Biochemist: The target is bacterial elongation factor Ts, or possibly one domain of it: MPVSPAAVKELRELTGAGILDCKNALEQANGDLQNAKDILRKRGLAVAAKRAERATAEGLIHSYLHHDGRLGALVEINCESDFVSRTEDFRQLAQDIALHVAATNPRYVSQDEIPDGAEGAPEELCLLLQPFVRDESVTIQDMTNEVIRKTGENVRVRRFARFELGR

The starting binder is a nanobody: EVQLVESGGGLVKPGGSLRLSCAASGFYLDFFAMAWFRQAPGKEREFVSKIGFDGNTEYADSVKGRFTISRDNAKNSLYLQMNSLRAEDTAVYYCARIHRGITSQSVIWGQGTLVTVSS

Predicted structure:
């Protein structure tokens, strides 16, 4: 069944989840609001969604430079307060993501940024969807969510740049 | 494009030695776990040796003490030194990147190089 805008709005109000997640949950539930709520609850998205809308004006820029000097990356990771930006958990996340960007060469941060008609699977293109190069049991999104859980603040990967000598 | 190209296979007598090479392109191999596998005719592909991104090595029991895995990060290449070769070592040897990576092809395979151990 097509998902009505009114049903999406109601599910958002009840759960605090983002529009896309609510739409997908309603589609999976064939428009059934209660089943869609259960889907979201099982995924654990309601709390993360509320935090995801919080402004993130603080953070840090972290770098990785490969030992041969021929490959490097910069990443900007944001959080809500300067206090969190100084925590070991936040700094370690930034360091890990910079190394990961250098290793895997993602094109975009998130699936939402993929242009129509782009070649490649979202898992190839999007940083947040990639298994971490040092621990493939977690994605970059999973690692970011864990820091959100530990600190109680919204944390987001804003952008990155990668340079490879001669490219 | 990510590629692995093996070389160095050939015919060798029992007790002999060969050194296999695997040239990687499209990625820096020292970010990933790299491995050698082999497949004898009519058998399943089996693990031979692995080197982790941290340099730690593992070997199948059947090759311990005879085979040595190594890599040269400057040449972006993986090696397998095979000593004291036996008839049972006859197989096609494959280089692999075994990290799950960013694609459904999280294990990247080379095309293989044939090693024949025969009198």
């Amino acid at each position: 069944m097509p998902v009505s805008p009114a049903a999406v709005k109601e599910l958002r109000e009840l759960t605090g989840a983002g529009i896309l997640d609510c739409k997908n949950a309603l589609e999976q539930a064939n428009g059934d609001l209660q089943n869609a709520k259960d889907i979201l609850r099982k995924r654990g998205l309601a709390v993360a969604a509320k935090r995801a809308e919080r402004a993130t004006a603080e953070g840090l820029i972290h770098s990785y430079l490969h030992h041969d000097g021929r490959l490097g990356a910069l990443v900007e990771i944001n959080c809500e307060s300067d206090f969190v930006s100084r925590t070991e958990d936040f700094r370690q996340l930034a360091q890990d993501i910079a190394l990961h960007v250098a290793a895997t060469n993602p094109r975009y941060v998130s699936q939402d940024e993929i242009p129509d008609g782009a070649e490649g699977a979202p898992e190839e293109l999007c940083l947040l969807l990639q298994p971490f190069v040092r621990d493939e049991s977690v994605t970059i999104q999973d690692m970011t969510n864990e820091v959100i859980r530990k600190t109680g603040e919204n944390v987001r990967v804003r952008r990155f740049a990668r340079f490879e000598l001669g490219r | 494009e990510v590629q692995l190209v093996e070389s160095g296979g050939g015919l060798v007598k029992p007790g002999g030695s060969l050194r296999l090479s695997c040239a990687a392109s499209g990625f820096y191999l020292d970010f990933f776990a790299m491995a050698w596998f082999r497949q004898a005719p009519g058998k399943e592909r089996e693990f031979v040796s692995k080197i982790g991104f941290d340099g730690n090595t593992e070997y199948a029991d059947s090759v311990k003490g005879r085979f040595t895995i190594s890599r040269d990060n400057a040449k972006n290449s993986l090696y397998l030194q095979m000593n004291s070769l036996r008839a049972e070592d006859t197989a096609v040897y494959y280089c692999a990147r075994i990290h799950r990576g960013i694609t459904s092809q999280s294990v990247i395979w080379g095309q293989g190089t044939l090693v024949t151990v025969s009198s």

How does it sit, numbering each chain sequentially?

Structural biologist: Every structure and binding outcome here is a computer prediction, not a measurement. In CDR1, Phe31 nestles among the target's Tyr64, His66, Leu71, Leu99 and Ala103, flanked by the binder's Tyr28, Asp30 and Phe32. CDR2 meets target Arg134, and CDR3 reaches target Glu136.

Biochemist: Binder Phe53, in CDR2, rests against that Arg134. Does F53D help or harm binding?

Structural biologist: It harms predicted binding. No reliable pose emerges, but losing the ring's packing may cost more than an opposite charge repays.

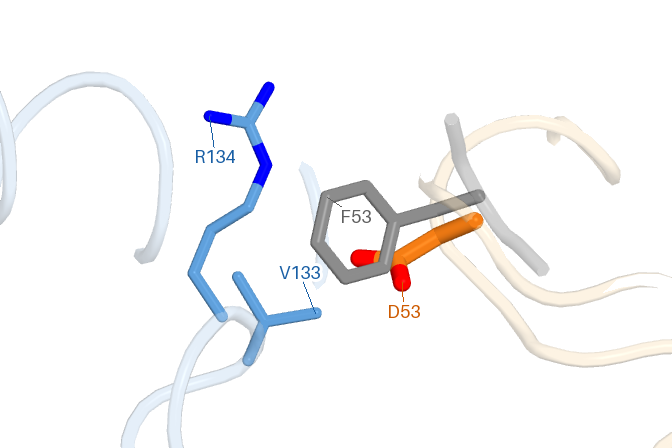
F53D beside target Val133 and Arg134, with the old side chain gray, the new one orange and target residues blue. In every panel, a dashed line is a polar contact in that particular model; the discussion ignores those that don't recur across predictions.

Biochemist: Suppose we swap in F32V, where the ring contacts target Val133. An upgrade?

Structural biologist: No, a predicted downgrade. The binder's placement becomes uncertain; valine may be too short to reach.

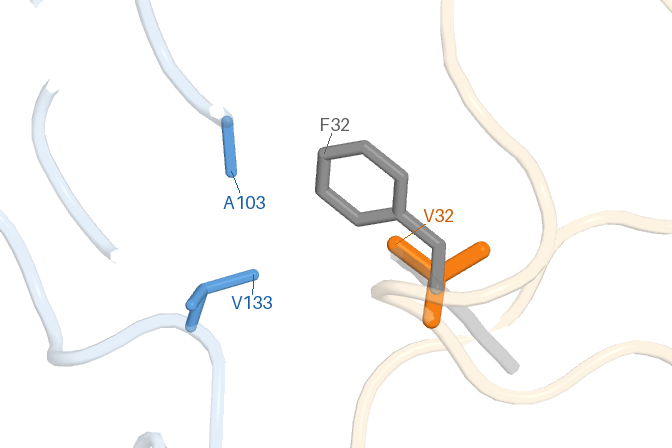
F32V with target Ala103 and Val133.

Biochemist: Ile102 in CDR3 grazes target Glu123 and Pro131. Does I102L leave binding intact?

Structural biologist: Yes, essentially untouched in the prediction. Leucine finds no lasting contact, suggesting a peripheral position. We keep the starting design.

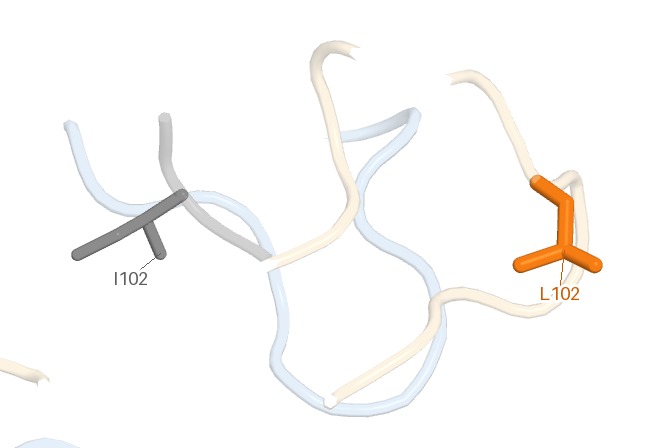
I102L, with the old binder overlaid on the new pose and no target residue close enough to draw.

Biochemist: Besides filling its pocket, binder Phe31 makes a backbone hydrogen bond to target Arg134. Is F31W bad news?

Structural biologist: Yes, predicted binding suffers badly. There is no trustworthy pose, but tryptophan is probably too bulky for that pocket.

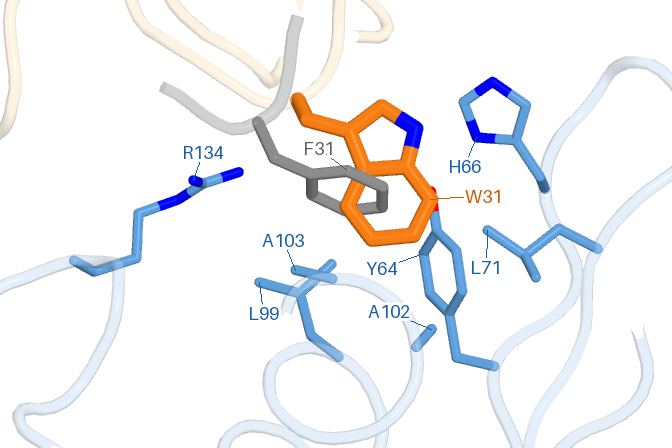
F31W among target Tyr64, His66, Leu71, Leu99, Ala102, Ala103 and Arg134.

Biochemist: F53W changes the ring on target Arg134, and T103S a CDR3 residue without steady contacts. Should I worry about the pair?

Structural biologist: No, it is expected to enhance binding, and this becomes the working design. Trp53 still lies against Arg134, Ser103 stays free, and binder Phe31 loses its backbone hydrogen bond. A broader ring may suit arginine's flat, charged group, though the trial doesn't separate the mutations.

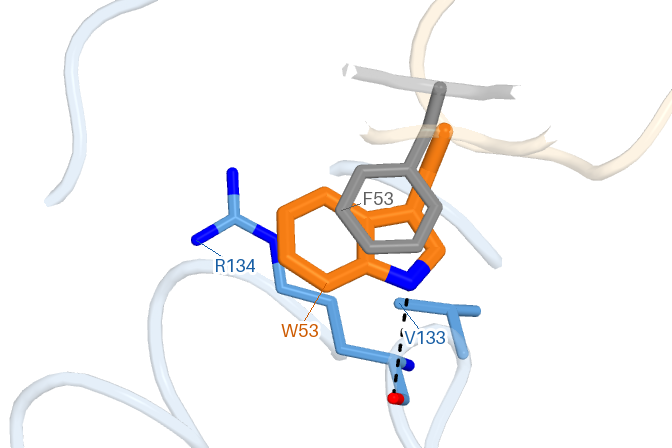
F53W with target Val133 and Arg134.

Biochemist: Binder Tyr28 leans on target His66 and Leu71, and binder Ile102 now on target Pro131. Does Y28T with I102Y help or harm?

Structural biologist: It harms modelled binding. Thr28 keeps His66 but loses Leu71, and Tyr102 has no stable partner. Either loss could be responsible.

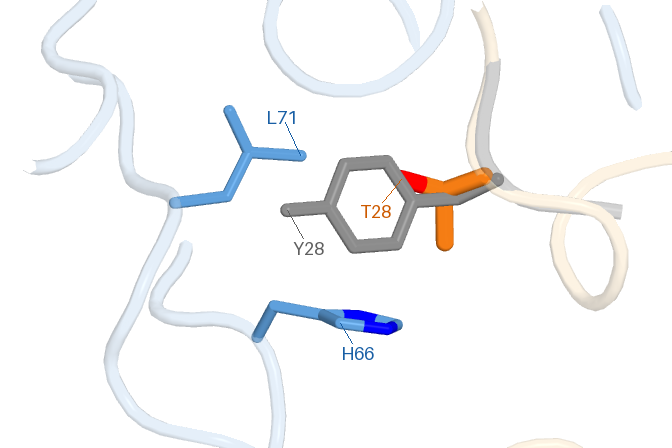
Y28T with target His66 and Leu71, the old binder overlaid on the new pose.

Biochemist: Asn56 in CDR2 has no steady hold on the target. Would N56S be an upgrade?

Structural biologist: More of a wash, by prediction, so it isn't kept. Binder His99 gains contact with target Val133, but serine itself engages nothing, which may be why.

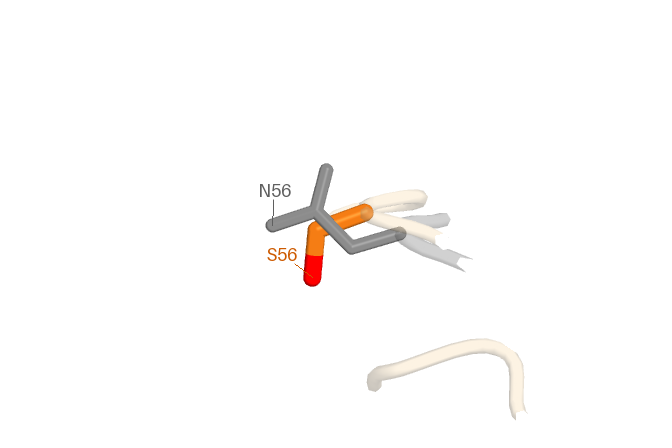
N56S, with no target residue close enough to draw.

Biochemist: Does Y28L, replacing the ring against target His66 and Leu71, leave binding intact?

Structural biologist: No, it severely impairs predicted binding, leaving no dependable pose. I infer that this spot needs a flat ring, beyond mere hydrophobicity.

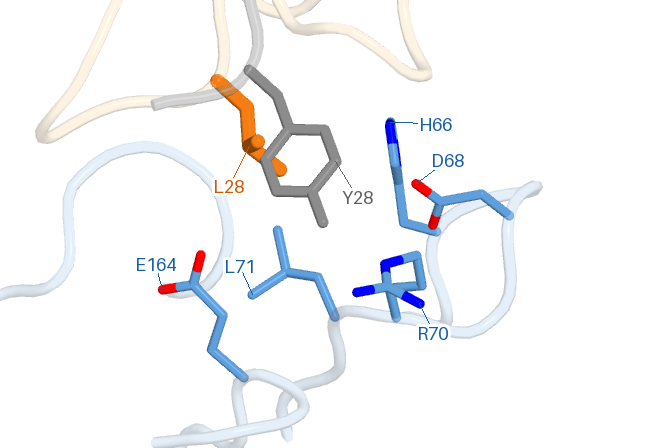
Y28L with target His66, Asp68, Arg70, Leu71 and Glu164.

Biochemist: His99 in CDR3 touches target Pro131 and Glu136. Is H99Y bad news?

Structural biologist: No, good news: predicted binding rises sharply, and it joins the working design. Tyr99 keeps those partners, adds target Thr104 and Val133, and hydrogen-bonds to Pro131's backbone. The longer side chain seems to bridge helix and loop, anchored by its hydroxyl.

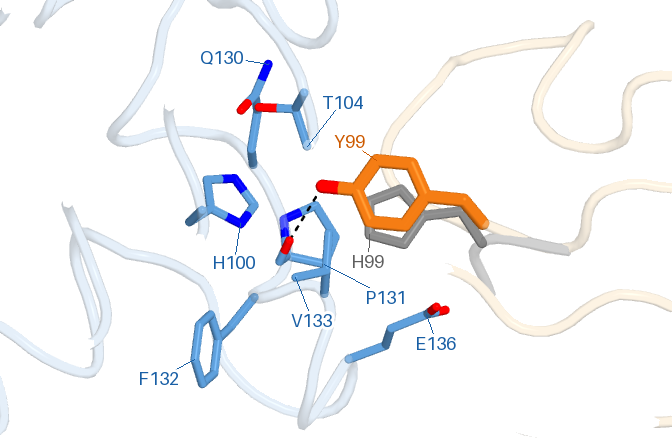
H99Y with target His100, Thr104, Gln130, Pro131, Phe132, Val133 and Glu136.

Biochemist: Y99D replaces that tyrosine between target Thr104 and the Pro131 loop. Should I worry?

Structural biologist: Yes, binding is predicted to worsen greatly. Aspartate puts negative charge near target Glu136, and binder Phe32 loses its contact with target Ala103. Repulsion probably compounds the lost packing.

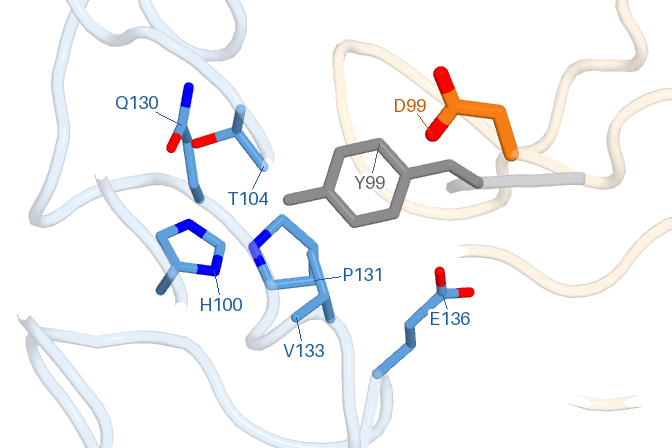
Y99D with target His100, Thr104, Gln130, Pro131, Val133 and Glu136.

Biochemist: Back to binder Tyr28, on target His66 and Leu71. Does Y28F help or harm?

Structural biologist: Neither, really, in the prediction, so tyrosine stays. Phenylalanine holds those contacts and also meets target Arg70 and Glu164. The ring apparently matters more than the hydroxyl.

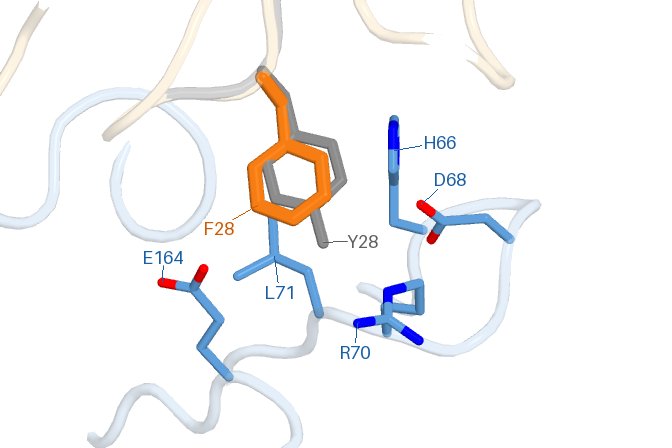
Y28F with target His66, Asp68, Arg70, Leu71 and Glu164.

Biochemist: Suppose we combine Y99L and I102N. The tyrosine holds target Thr104, Pro131, Val133 and Glu136, while the isoleucine now has no regular partner. An upgrade?

Structural biologist: No, a steep predicted downgrade. Leu99 only brushes Glu136, and Asn102 stays unengaged. Binder Arg100 loses its backbone hydrogen bond to Glu136, although binder Tyr28 gains a bond to target Asp68. I suspect the missing tyrosine, but the mutations came together.

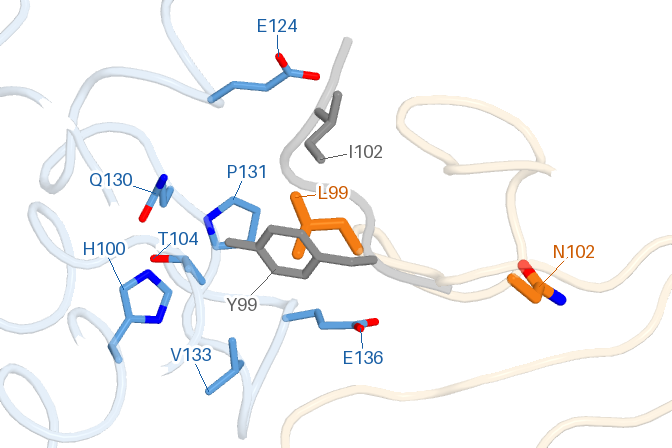
Y99L and I102N with target His100, Thr104, Glu124, Gln130, Pro131, Val133 and Glu136.

Biochemist: In CDR3, Gly101 skims target Pro131 and Ser106 lacks a steady contact. Does G101L with S106Q leave binding intact?

Structural biologist: Yes, computed binding hardly moves, and neither is kept. Leu101 settles against target Glu123 and Glu124, and Gln106 grazes the latter. Those acidic residues probably offer leucine little.

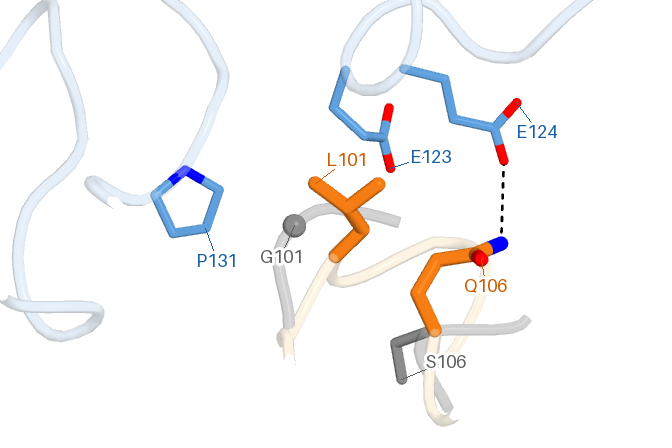
G101L and S106Q with target Glu123, Glu124 and Pro131.

Biochemist: Is W53D with G101K bad news? The tryptophan covers target Arg134, and the glycine just reaches target Pro131.

Structural biologist: Yes, predicted binding suffers heavily. Asp53 forms a salt bridge with Arg134, Lys101 brushes target Glu136, and binder Asp30 loses its hydrogen bond to target His67. Lysine may contribute, but alongside F53D this suggests that charge pairing cannot replace the ring.

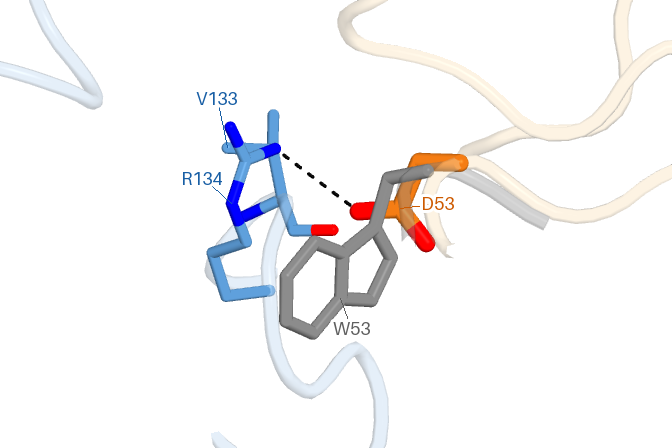
W53D with target Val133 and Arg134.

Biochemist: Ile98 in CDR3 lightly touches target Glu136. Should I worry about I98L?

Structural biologist: No, it seems to leave predicted binding alone. Leucine makes the same glancing contact, so presumably little changes. Isoleucine stays.

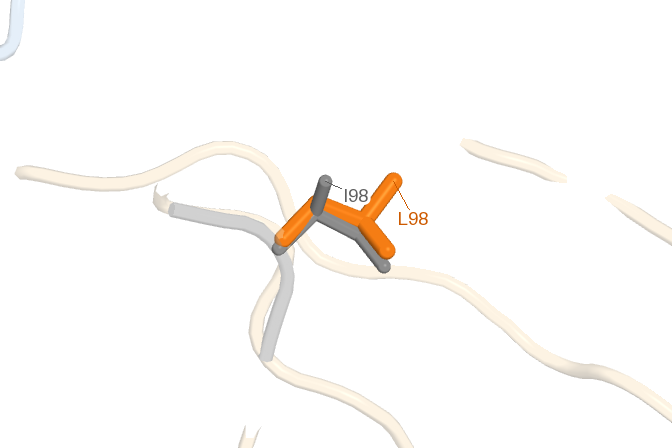
I98L, with no target residue close enough to draw.

Biochemist: Binder Asp30 hydrogen-bonds to target His66 and His67, while binder Gly101 skims target Pro131. Does D30E with G101L help or harm?

Structural biologist: Neither, by prediction, so the working design stands. Glu30 preserves those bonds and presses against His66, while Leu101 meets target Glu124. Either acid seems able to serve the histidines.

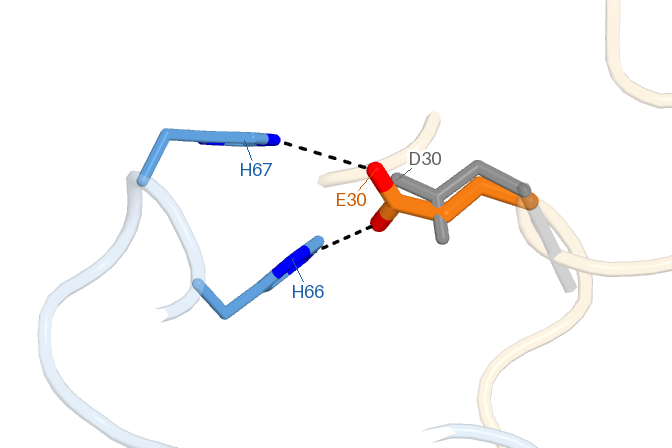
D30E with target His66 and His67.

Biochemist: Which design comes out best overall?

Structural biologist: The one carrying F53W, H99Y and T103S. It has a confidently modelled interface and is predicted to bind far better than the start: EVQLVESGGGLVKPGGSLRLSCAASGFYLDFFAMAWFRQAPGKEREFVSKIGWDGNTEYADSVKGRFTISRDNAKNSLYLQMNSLRAEDTAVYYCARIYRGISSQSVIWGQGTLVTVSS

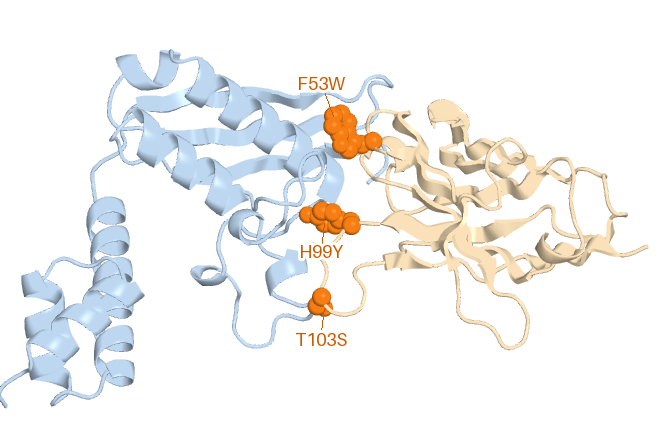
The final complex, with the target pale blue, the binder pale orange and the side chains changed by F53W, H99Y and T103S as orange spheres.

Biochemist: So what does this target want from a binder?

Structural biologist: The predictions favor aromatic rings, each sized to its site. In CDR1, that means tyrosine or phenylalanine at 28 against target His66 and Leu71, phenylalanine at 31 in the pocket between strands and helix, and phenylalanine at 32 against target Ala103, Thr104 and Val133. An acid at binder position 30 pairs with target His66 and His67, though only acids were tried there.

They also favor a ring at binder position 53 over target Arg134, tryptophan in the best design. The clearest gain comes from tyrosine at binder position 99, which both packs against the target's Pro131 loop and bonds to its backbone.

They argue against aspartate at binder positions 53 and 99, tryptophan at 31, and smaller, non-aromatic replacements for the interface rings. The mutations tried at binder positions 56, 98, 101, 102 and 106 bring no predicted gain.